The target is the primase alpha helix C-terminal domain-containing protein from Leuconostoc.

Target sequence: MASNVATKGNKQNKRVPKYSIQQRWQMILDGFTEGERNNQVVSLAGYLLKVDVKANVAYEIIQKINNESSVPLPESEINTIFRSVYNTEKRRRLGGGL

Starting binder: NKKLKEFKKAFQKELKEGLEKFEELIESSSSGSEKEVIELYLKIQKTFRESKEKLKKFAASGSESEEVEKLYNKFEIMEIILDAAFEKFLKNQ

Modelled complex:
Amino acid sequence: MASNVATKGNKQNKRVPKYSIQQRWQMILDGFTEGERNNQVVSLAGYLLKVDVKANVAYEIIQKINNESSVPLPESEINTIFRSVYNTEKRRRLGGGL
Amino acid sequence: NKKLKEFKKAFQKELKEGLEKFEELIESSSSGSEKEVIELYLKIQKTFRESKEKLKKFAASGSESEEVEKLYNKFEIMEIILDAAFEKFLKNQ
Repeated sequence: MASNVATKGNKQNKRVPKYSIQQRWQMILDGFTEGERNNQVVSLAGYLLKVDVKANVAYEIIQKINNESSVPLPESEINTIFRSVYNTEKRRRLGGGL
Repeated sequence: NKKLKEFKKAFQKELKEGLEKFEELIESSSSGSEKEVIELYLKIQKTFRESKEKLKKFAASGSESEEVEKLYNKFEIMEIILDAAFEKFLKNQ
């Protein structure tokens, strides 16, 4: 039985895979995985902001994990992703009644 | 260091079920779970604290310690996230 996307508004594209709770904590311990780095950064950064980690702290966390990954993303790409995730979270909080 | 790898693996195993339960309780929005969330938070925090103390022993033994420092920092990151999620849960109660 396929469930409809019953959510009002266009919150987020489904292009970013949903990671399990275990996979999220594993990203922190093991770093980002080559081939999934962008999706993992989006997912982890989104979660950090969702639970009210301050943006500057969330950014530092993402950078530390990225820097310890086997193939880090360039800092400019981290910055682009983080700004996008931050803006998406702001819109989600403001437009909660969409 | 093989002992450090075994320690990391044991830590992951010990925390896996606790963190899963904690996040499931928080996401479920179930009323009446506040005490269970608090108790689980305190248990998980104790595990982080004890694990960080064990890591200090690795560092003090003179084992080099870039890997120990990296793991310690990752535990601190996990604590920051846990604390934020817990505080948000309390605010929403």

All structures and binding effects described here came from a prediction model, not from experiments.

The first step made F22M/K70Q in the binder. F22, on helix 1, had no lasting target contact, while K70, on helix 3, lay against target E68. The pair scored below the starting design, which remained the running best. M22 stayed out of contact and Q70 only grazed E68, so removing a positive charge beside that glutamate may have cost something.

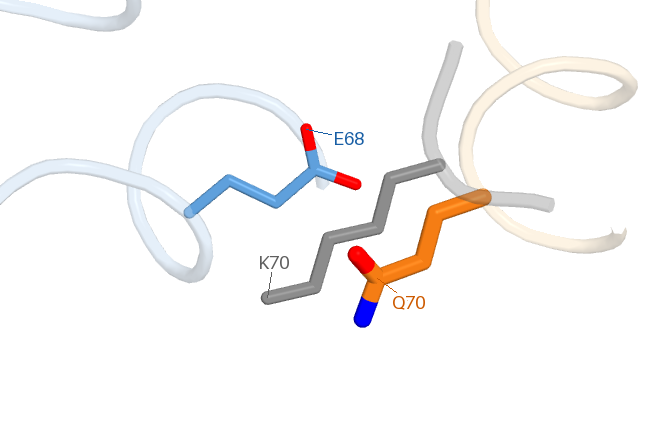
K70Q is shown with target E68, with the old side chain gray, the new one orange and the target's residues blue. The close-ups each come from a single predicted structure, whose polar contacts are dashed; the text counts only contacts that most of the models share.

Next came E23K/E27S on helix 1. Binder E23 had touched target I21, formed a salt bridge with R24 and hydrogen-bonded to W25; binder E27 only brushed target K50. The calculation strongly disfavored the variant. It could not be placed reliably, perhaps because lysine brought a positive charge toward target R24.

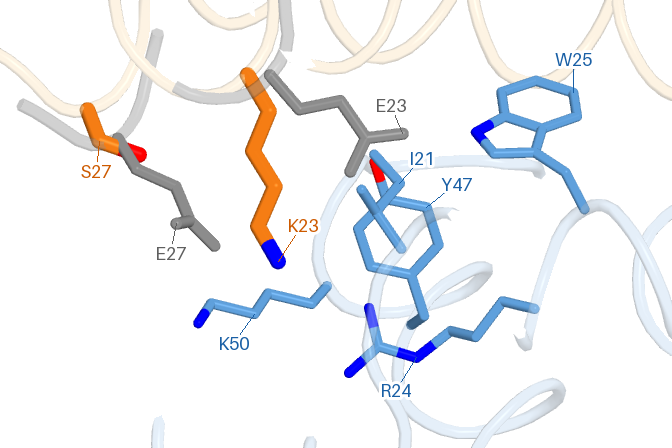
E23K/E27S is shown with target I21, R24, W25, Y47 and K50.

L19A/F22M/K70Q repeated the first pair and also shortened binder L19, which had rested on target W25. This design scored above the start and became the running best. A19 still touched W25, and binder K16 gained contacts with target W25 and Q26. Since the other two substitutions had lost ground without it, L19A made the difference, probably by leaving more room for the bulky tryptophan.

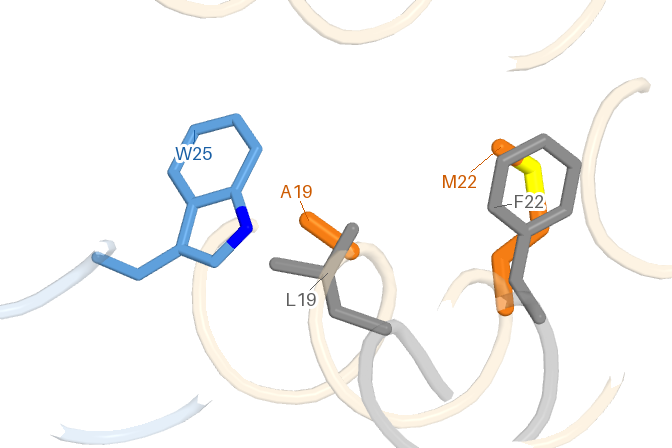
L19A/F22M is shown with target W25.

E23D/A85F shortened the binder glutamate that now reached target I21, R24, W25 and Y47, and enlarged a helix 3 alanine that skimmed target Y47 and V51. By the model, the result was far less likely to bind. D23 hydrogen-bonded to target Q22 and W25 but no longer reached R24 or Y47, while F85 added bulk without improving contact. Either could have been responsible.

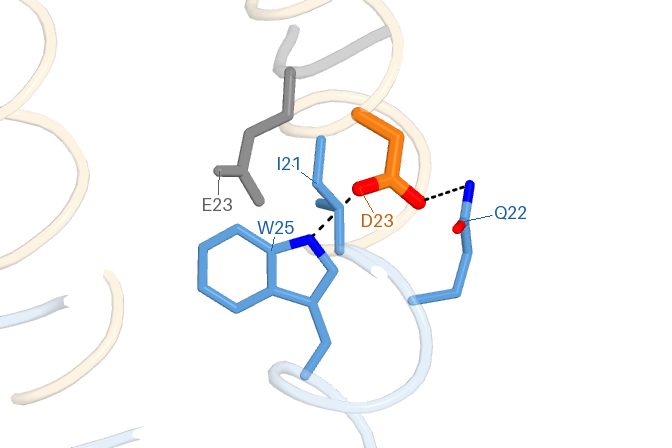
E23D is shown with target I21, Q22 and W25, the old binder overlaid on the new pose.

The same E23D was then tried in E23D/I81T/L82F. On binder helix 3, I81 had nestled among target W25, I28, Y47, L48 and I61, and L82 had grazed W25. The variant scored far below the running best. The binder moved, with D23 now at target S20, I21 and Q22 and F82 against I21 and W25. T81 offered only a hydrogen bond to W25, probably a poor exchange for filling a hydrophobic patch.

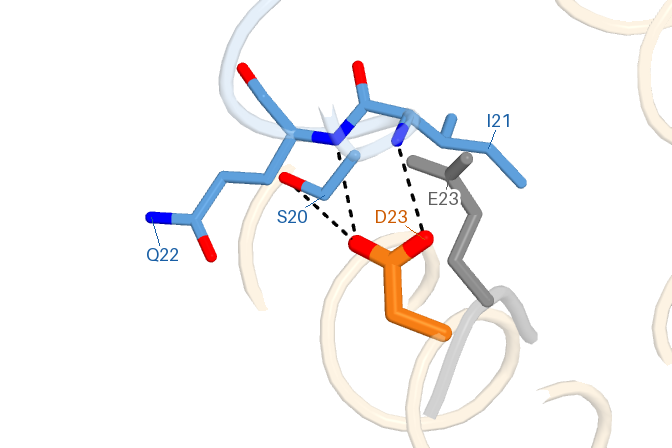
E23D is shown with target S20, I21 and Q22, the old binder overlaid on the new pose.

E20N/E23Q neutralized both E23 and binder E20, which had lain against target I21, Q22 and W25. This step was heavily disfavored by the calculation. N20 hydrogen-bonded to target W25 and Q23 to Y47, and binder E27 took over the salt bridge with R24. These reasonable-looking contacts did not explain the drop.

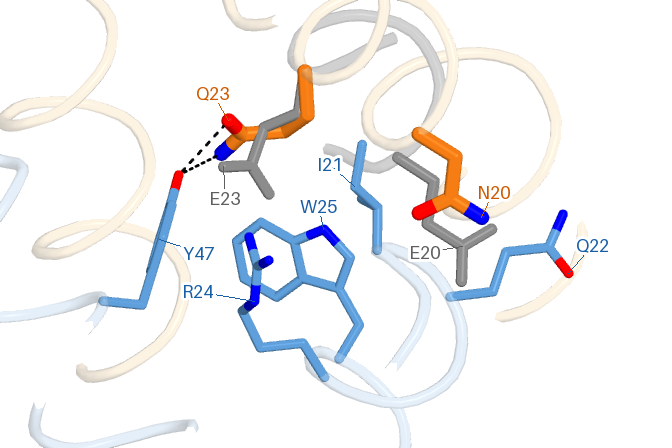
E20N/E23Q is shown with target I21, Q22, R24, W25 and Y47.

In K16N/E27Y/K88M, binder K16 had touched target W25, Q26 and L29, and E27 had touched I21. Binder K88, on helix 3, had lain on target V51 and formed a salt bridge with D52. The model judged the variant much less likely to bind. The binder was displaced, N16 reached only target Q22, and Y27 made no lasting contact. M88 kept V51 but could not pair with D52, a plausible part of the loss.

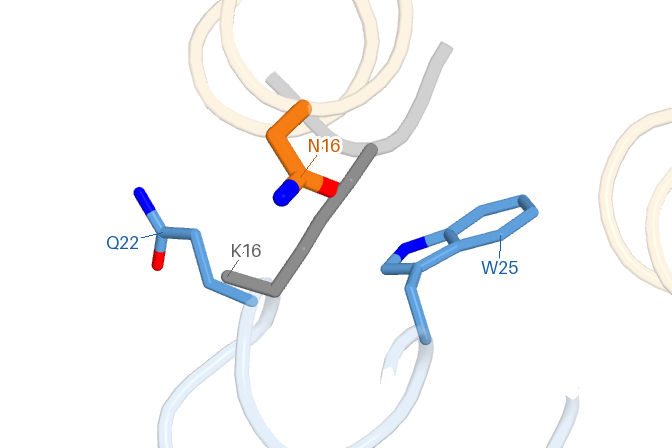
K16N is shown with target Q22 and W25, the old binder overlaid on the new pose.

A19L/E20H restored the binder's leucine beside target W25 and replaced the glutamate lying on target I21, Q22 and W25. It scored well below the running best. L19 still touched W25, but H20 only skimmed I21 and Q22. The result fitted a preference for a small residue at 19, although the histidine may have contributed.

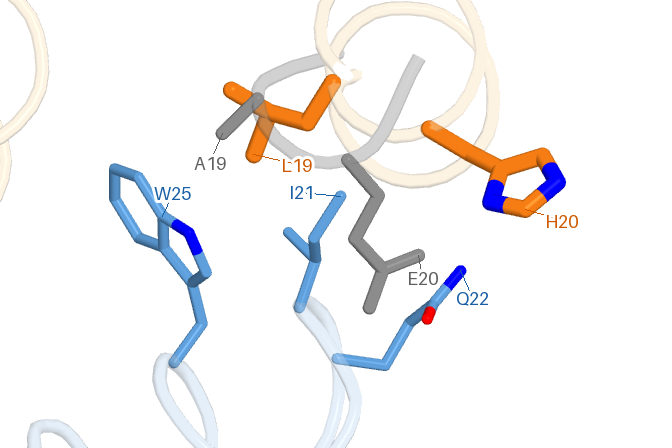
A19L/E20H is shown with target I21, Q22 and W25.

E23T/M78F changed the binder glutamate at target I21, R24, W25 and Y47, along with a helix 3 methionine resting on target W25 and L29. The calculation favored this pair, and it was carried forward as the running best. T23 gave up the salt bridge but touched target Q22 and kept a hydrogen bond to W25, while F78 covered W25, I28 and L29. The backbone of binder A19 now hydrogen-bonded to W25, binder M22 touched that ring, and binder L15 met L29. A closer enclosure of the tryptophan probably helped, though neither substitution was tested alone.

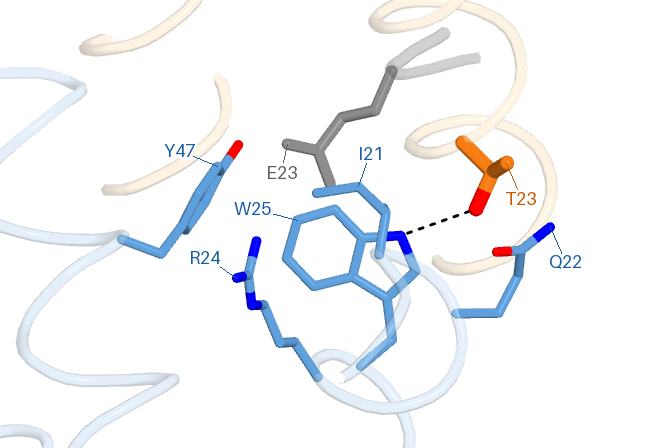
E23T is shown with target I21, Q22, R24, W25 and Y47.

Q12N/K91R altered binder positions on helices 1 and 3 that had no persistent contact with the target. By the model, binding became far less likely. R91 formed a salt bridge with target D52 and N12 brushed L29, but binder L15, A19 and M22 lost the contacts they had just gained. A disturbed fit along helix 1 may have outweighed the new charge pair.

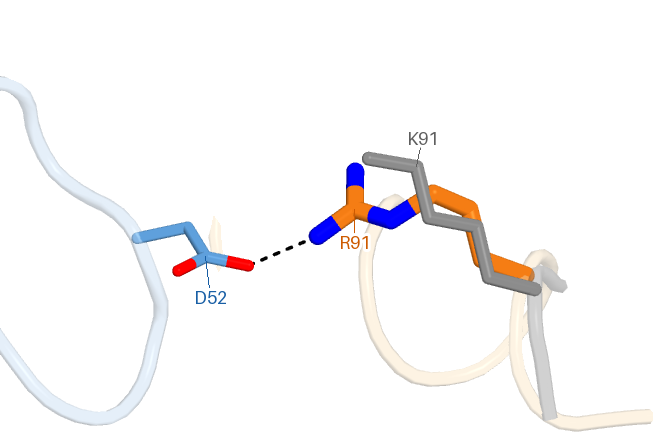
K91R is shown with target D52.

S30D/E66R likewise changed binder residues that were not engaging the target, on helices 1 and 3. The variant scored about level with the running best and was not kept. Neither new residue engaged it either, which probably explained the tolerance for altered charge.

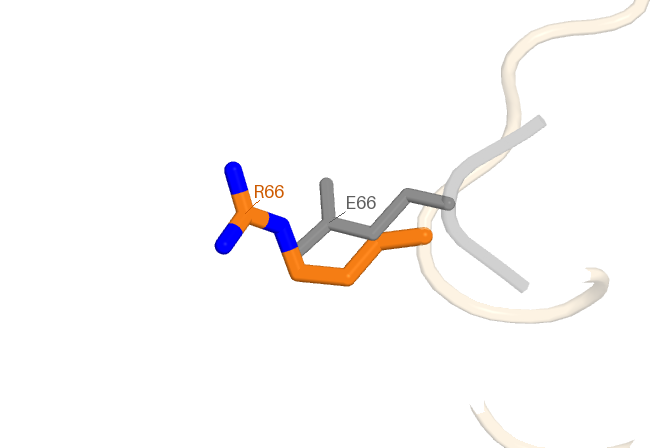
E66R is shown, with no target residue near enough to draw.

K74Q/I77L/F78L lay on the contact face of binder helix 3. K74 had touched target L29 and hydrogen-bonded to its backbone, I77 had lain on I28 and I61, and F78 had covered W25, I28 and L29. The calculation disfavored the combination by a wide margin and found no dependable placement. Both leucines were still hydrophobic, so side-chain shape or the lost lysine may have mattered.

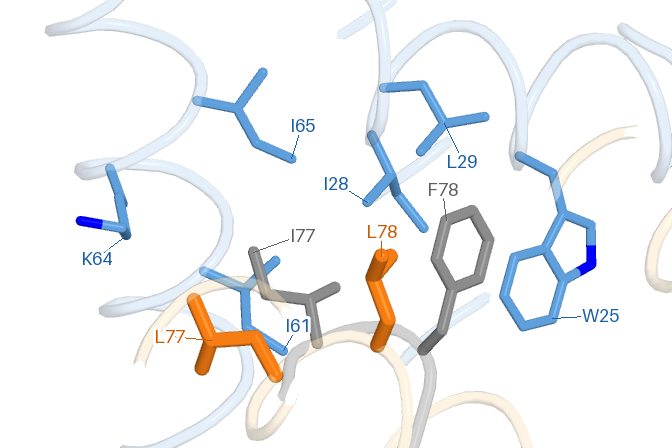
I77L/F78L is shown with target W25, I28, L29, I61, K64 and I65.

K74R/F78Y/I81R revisited binder K74 and F78 and also replaced I81, then seated against target W25, Y47 and L48. This variant scored far below the running best. Its position on the target was uncertain. Burying arginine in a hydrophobic patch would be costly, making I81R a likely but unconfirmed contributor.

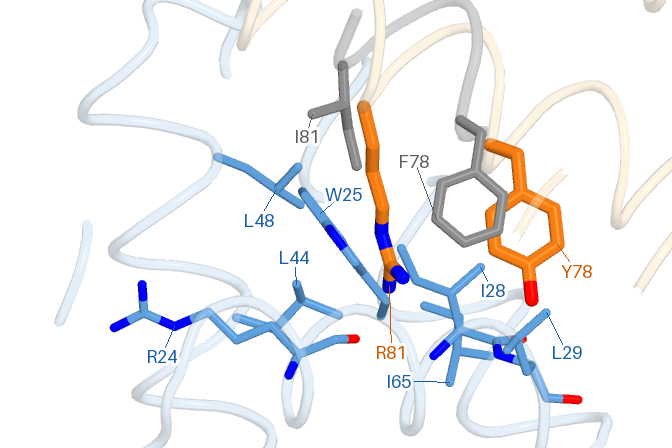
F78Y/I81R is shown on the earlier design's pose with target R24, W25, I28, L29, L44, L48 and I65.

In E27N/Q70D, binder E27 had only grazed target Q22, and Q70 had come to rest against target E68. The model made this design much less likely to bind. N27 had no lasting contact, and D70 put a negative charge near E68, probably causing repulsion. The hydrogen bonds from binder A19 and T23 to target W25 also disappeared.

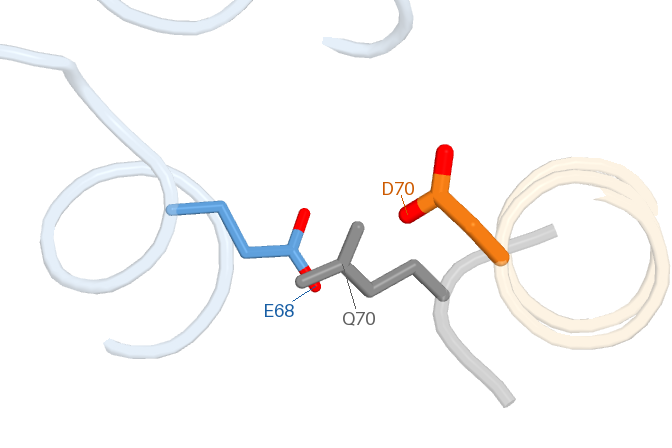
Q70D is shown with target E68.

L15Q/K74E/I81N replaced binder L15 and K74, both on target L29, and I81, on target W25, Y47 and L48. It was strongly disfavored by the calculation. No reliable complex emerged. Polar amides were probably poor partners for these nonpolar surfaces, and glutamate could not donate the lysine's hydrogen bond to the L29 backbone.

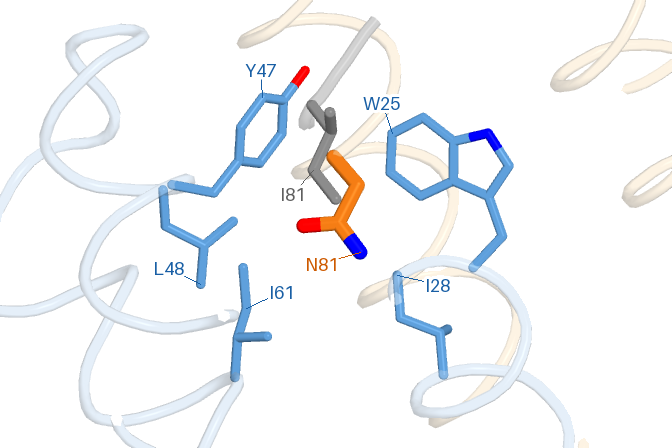
I81N is shown on the earlier design's pose with target W25, I28, Y47, L48 and I61.

K16E/K91R changed two binder lysines that held no persistent target contact in the running best. The model saw little difference in the likelihood of binding, and the pair was not retained. E16 brushed target L29, and R91 again paired with D52 without evident benefit. This cast suspicion on Q12N for the earlier drop, though Q12's lack of contacts left the cause unclear.

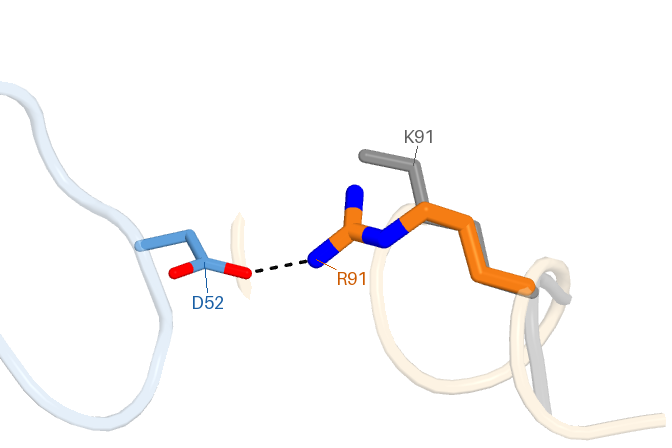
K91R is shown with target D52.

A19W/N73D/F78Y enlarged binder A19 and F78, both against target W25, and put a charge at N73, which skimmed target K64 and E68. The variant fell far below the running best in score. D73 formed a salt bridge with K64, Y78 hydrogen-bonded to the target backbone at W25 and L29, and W19 touched I21 and W25. However, the binder sat differently, and its L15, M22 and T23 lost contacts, suggesting that the extra bulk spoiled the fit.

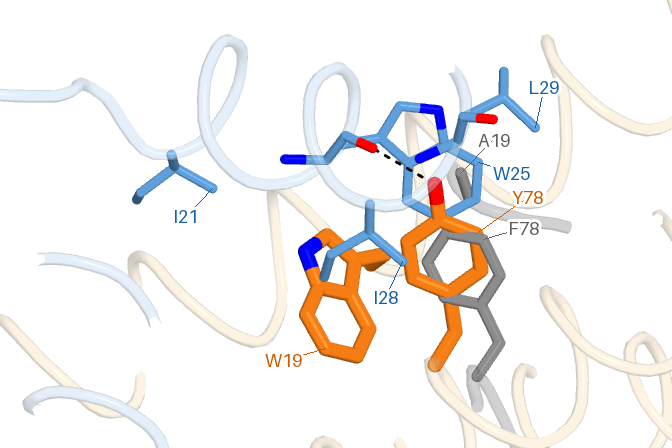
A19W/F78Y is shown with target I21, W25, I28 and L29.

T23L/I81Y/A84Y replaced binder T23, hydrogen-bonded to target W25; I81, on W25, Y47 and L48; and A84, on V51. By the model, it was far less likely to bind. The binder could not be positioned with confidence. Leucine lacked threonine's hydroxyl, and the tyrosines were probably too large for their sites.

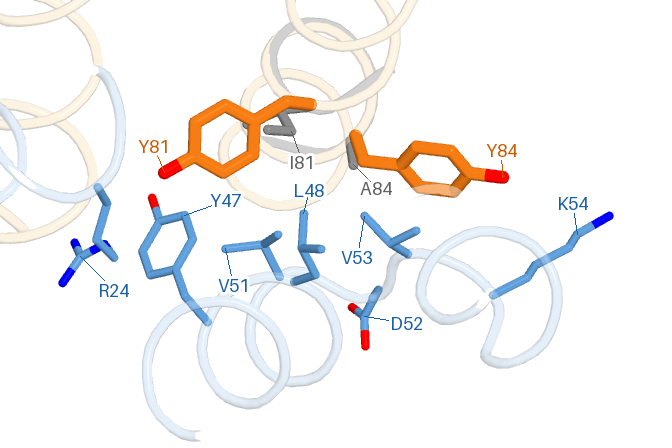
I81Y/A84Y is shown with target R24, Y47, L48, V51, D52, V53 and K54.

K21L/E34M/E87K changed a residue on each binder helix, none in lasting contact with the target. The calculation rated it about equal to the running best, which stayed in place. The new side chains also remained out of contact, the likely reason they mattered so little.

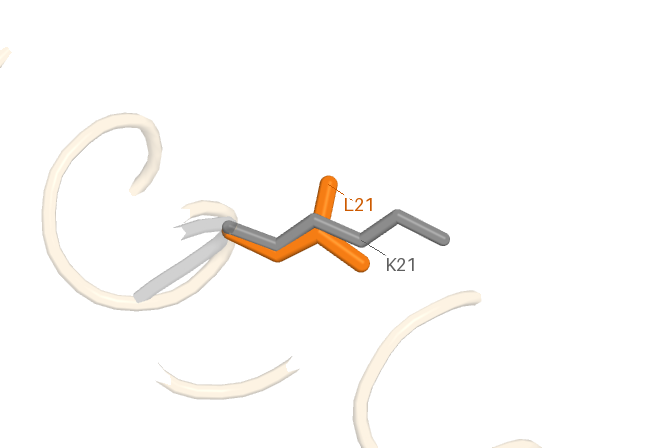
K21L is shown, with no target residue near enough to draw.

The best design overall carried L19A/F22M/E23T/K70Q/M78F. It scored far above the start, and its interface was predicted with confidence.

Final binder: NKKLKEFKKAFQKELKEGAEKMTELIESSSSGSEKEVIELYLKIQKTFRESKEKLKKFAASGSESEEVEQLYNKFEIFEIILDAAFEKFLKNQ

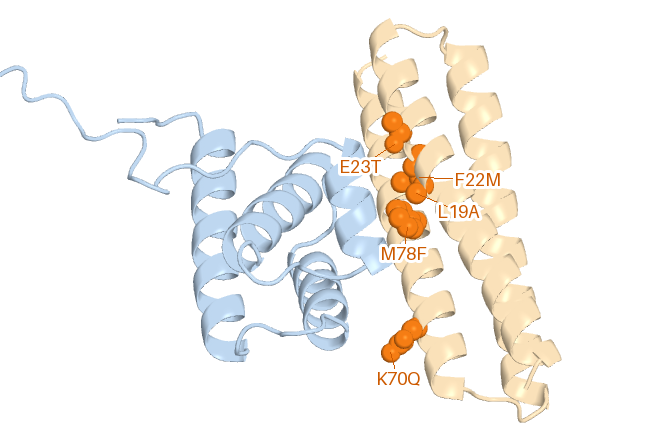
The whole final complex is shown with the target pale blue, the binder pale orange and side chains that differ from the start as orange spheres.

Overall, the predictions favored a binder that enclosed target W25 and covered the neighboring hydrophobic surface. On binder helix 1, this meant a small alanine at 19, threonine at 23 hydrogen-bonding to W25, M22 and I26 against that ring, and L15 on target L29. On helix 3, it meant phenylalanine at 78 across target W25, I28 and L29, and isoleucine at 81 against W25, Y47 and L48. Binder I77 and I80 extended the nonpolar cover to target I61, and the small A84 lay on V51. Lysines flanked this patch, with binder K74 bonding to the backbone of target L29 and K88 pairing with D52.

The predictions disfavored designs with bulk at binder 19 or 84, polar or oversized residues at 81, leucine or tyrosine at 78, any tested replacement of K74, or a negative charge at 70 beside target E68. At 23, threonine was the only replacement to appear in an improved design. These substitutions came in groups, so their individual effects remained inferences. Positions away from the interface were mostly tolerant, and added salt bridges brought no evident predicted gain, least of all when the fit around target W25 was disturbed.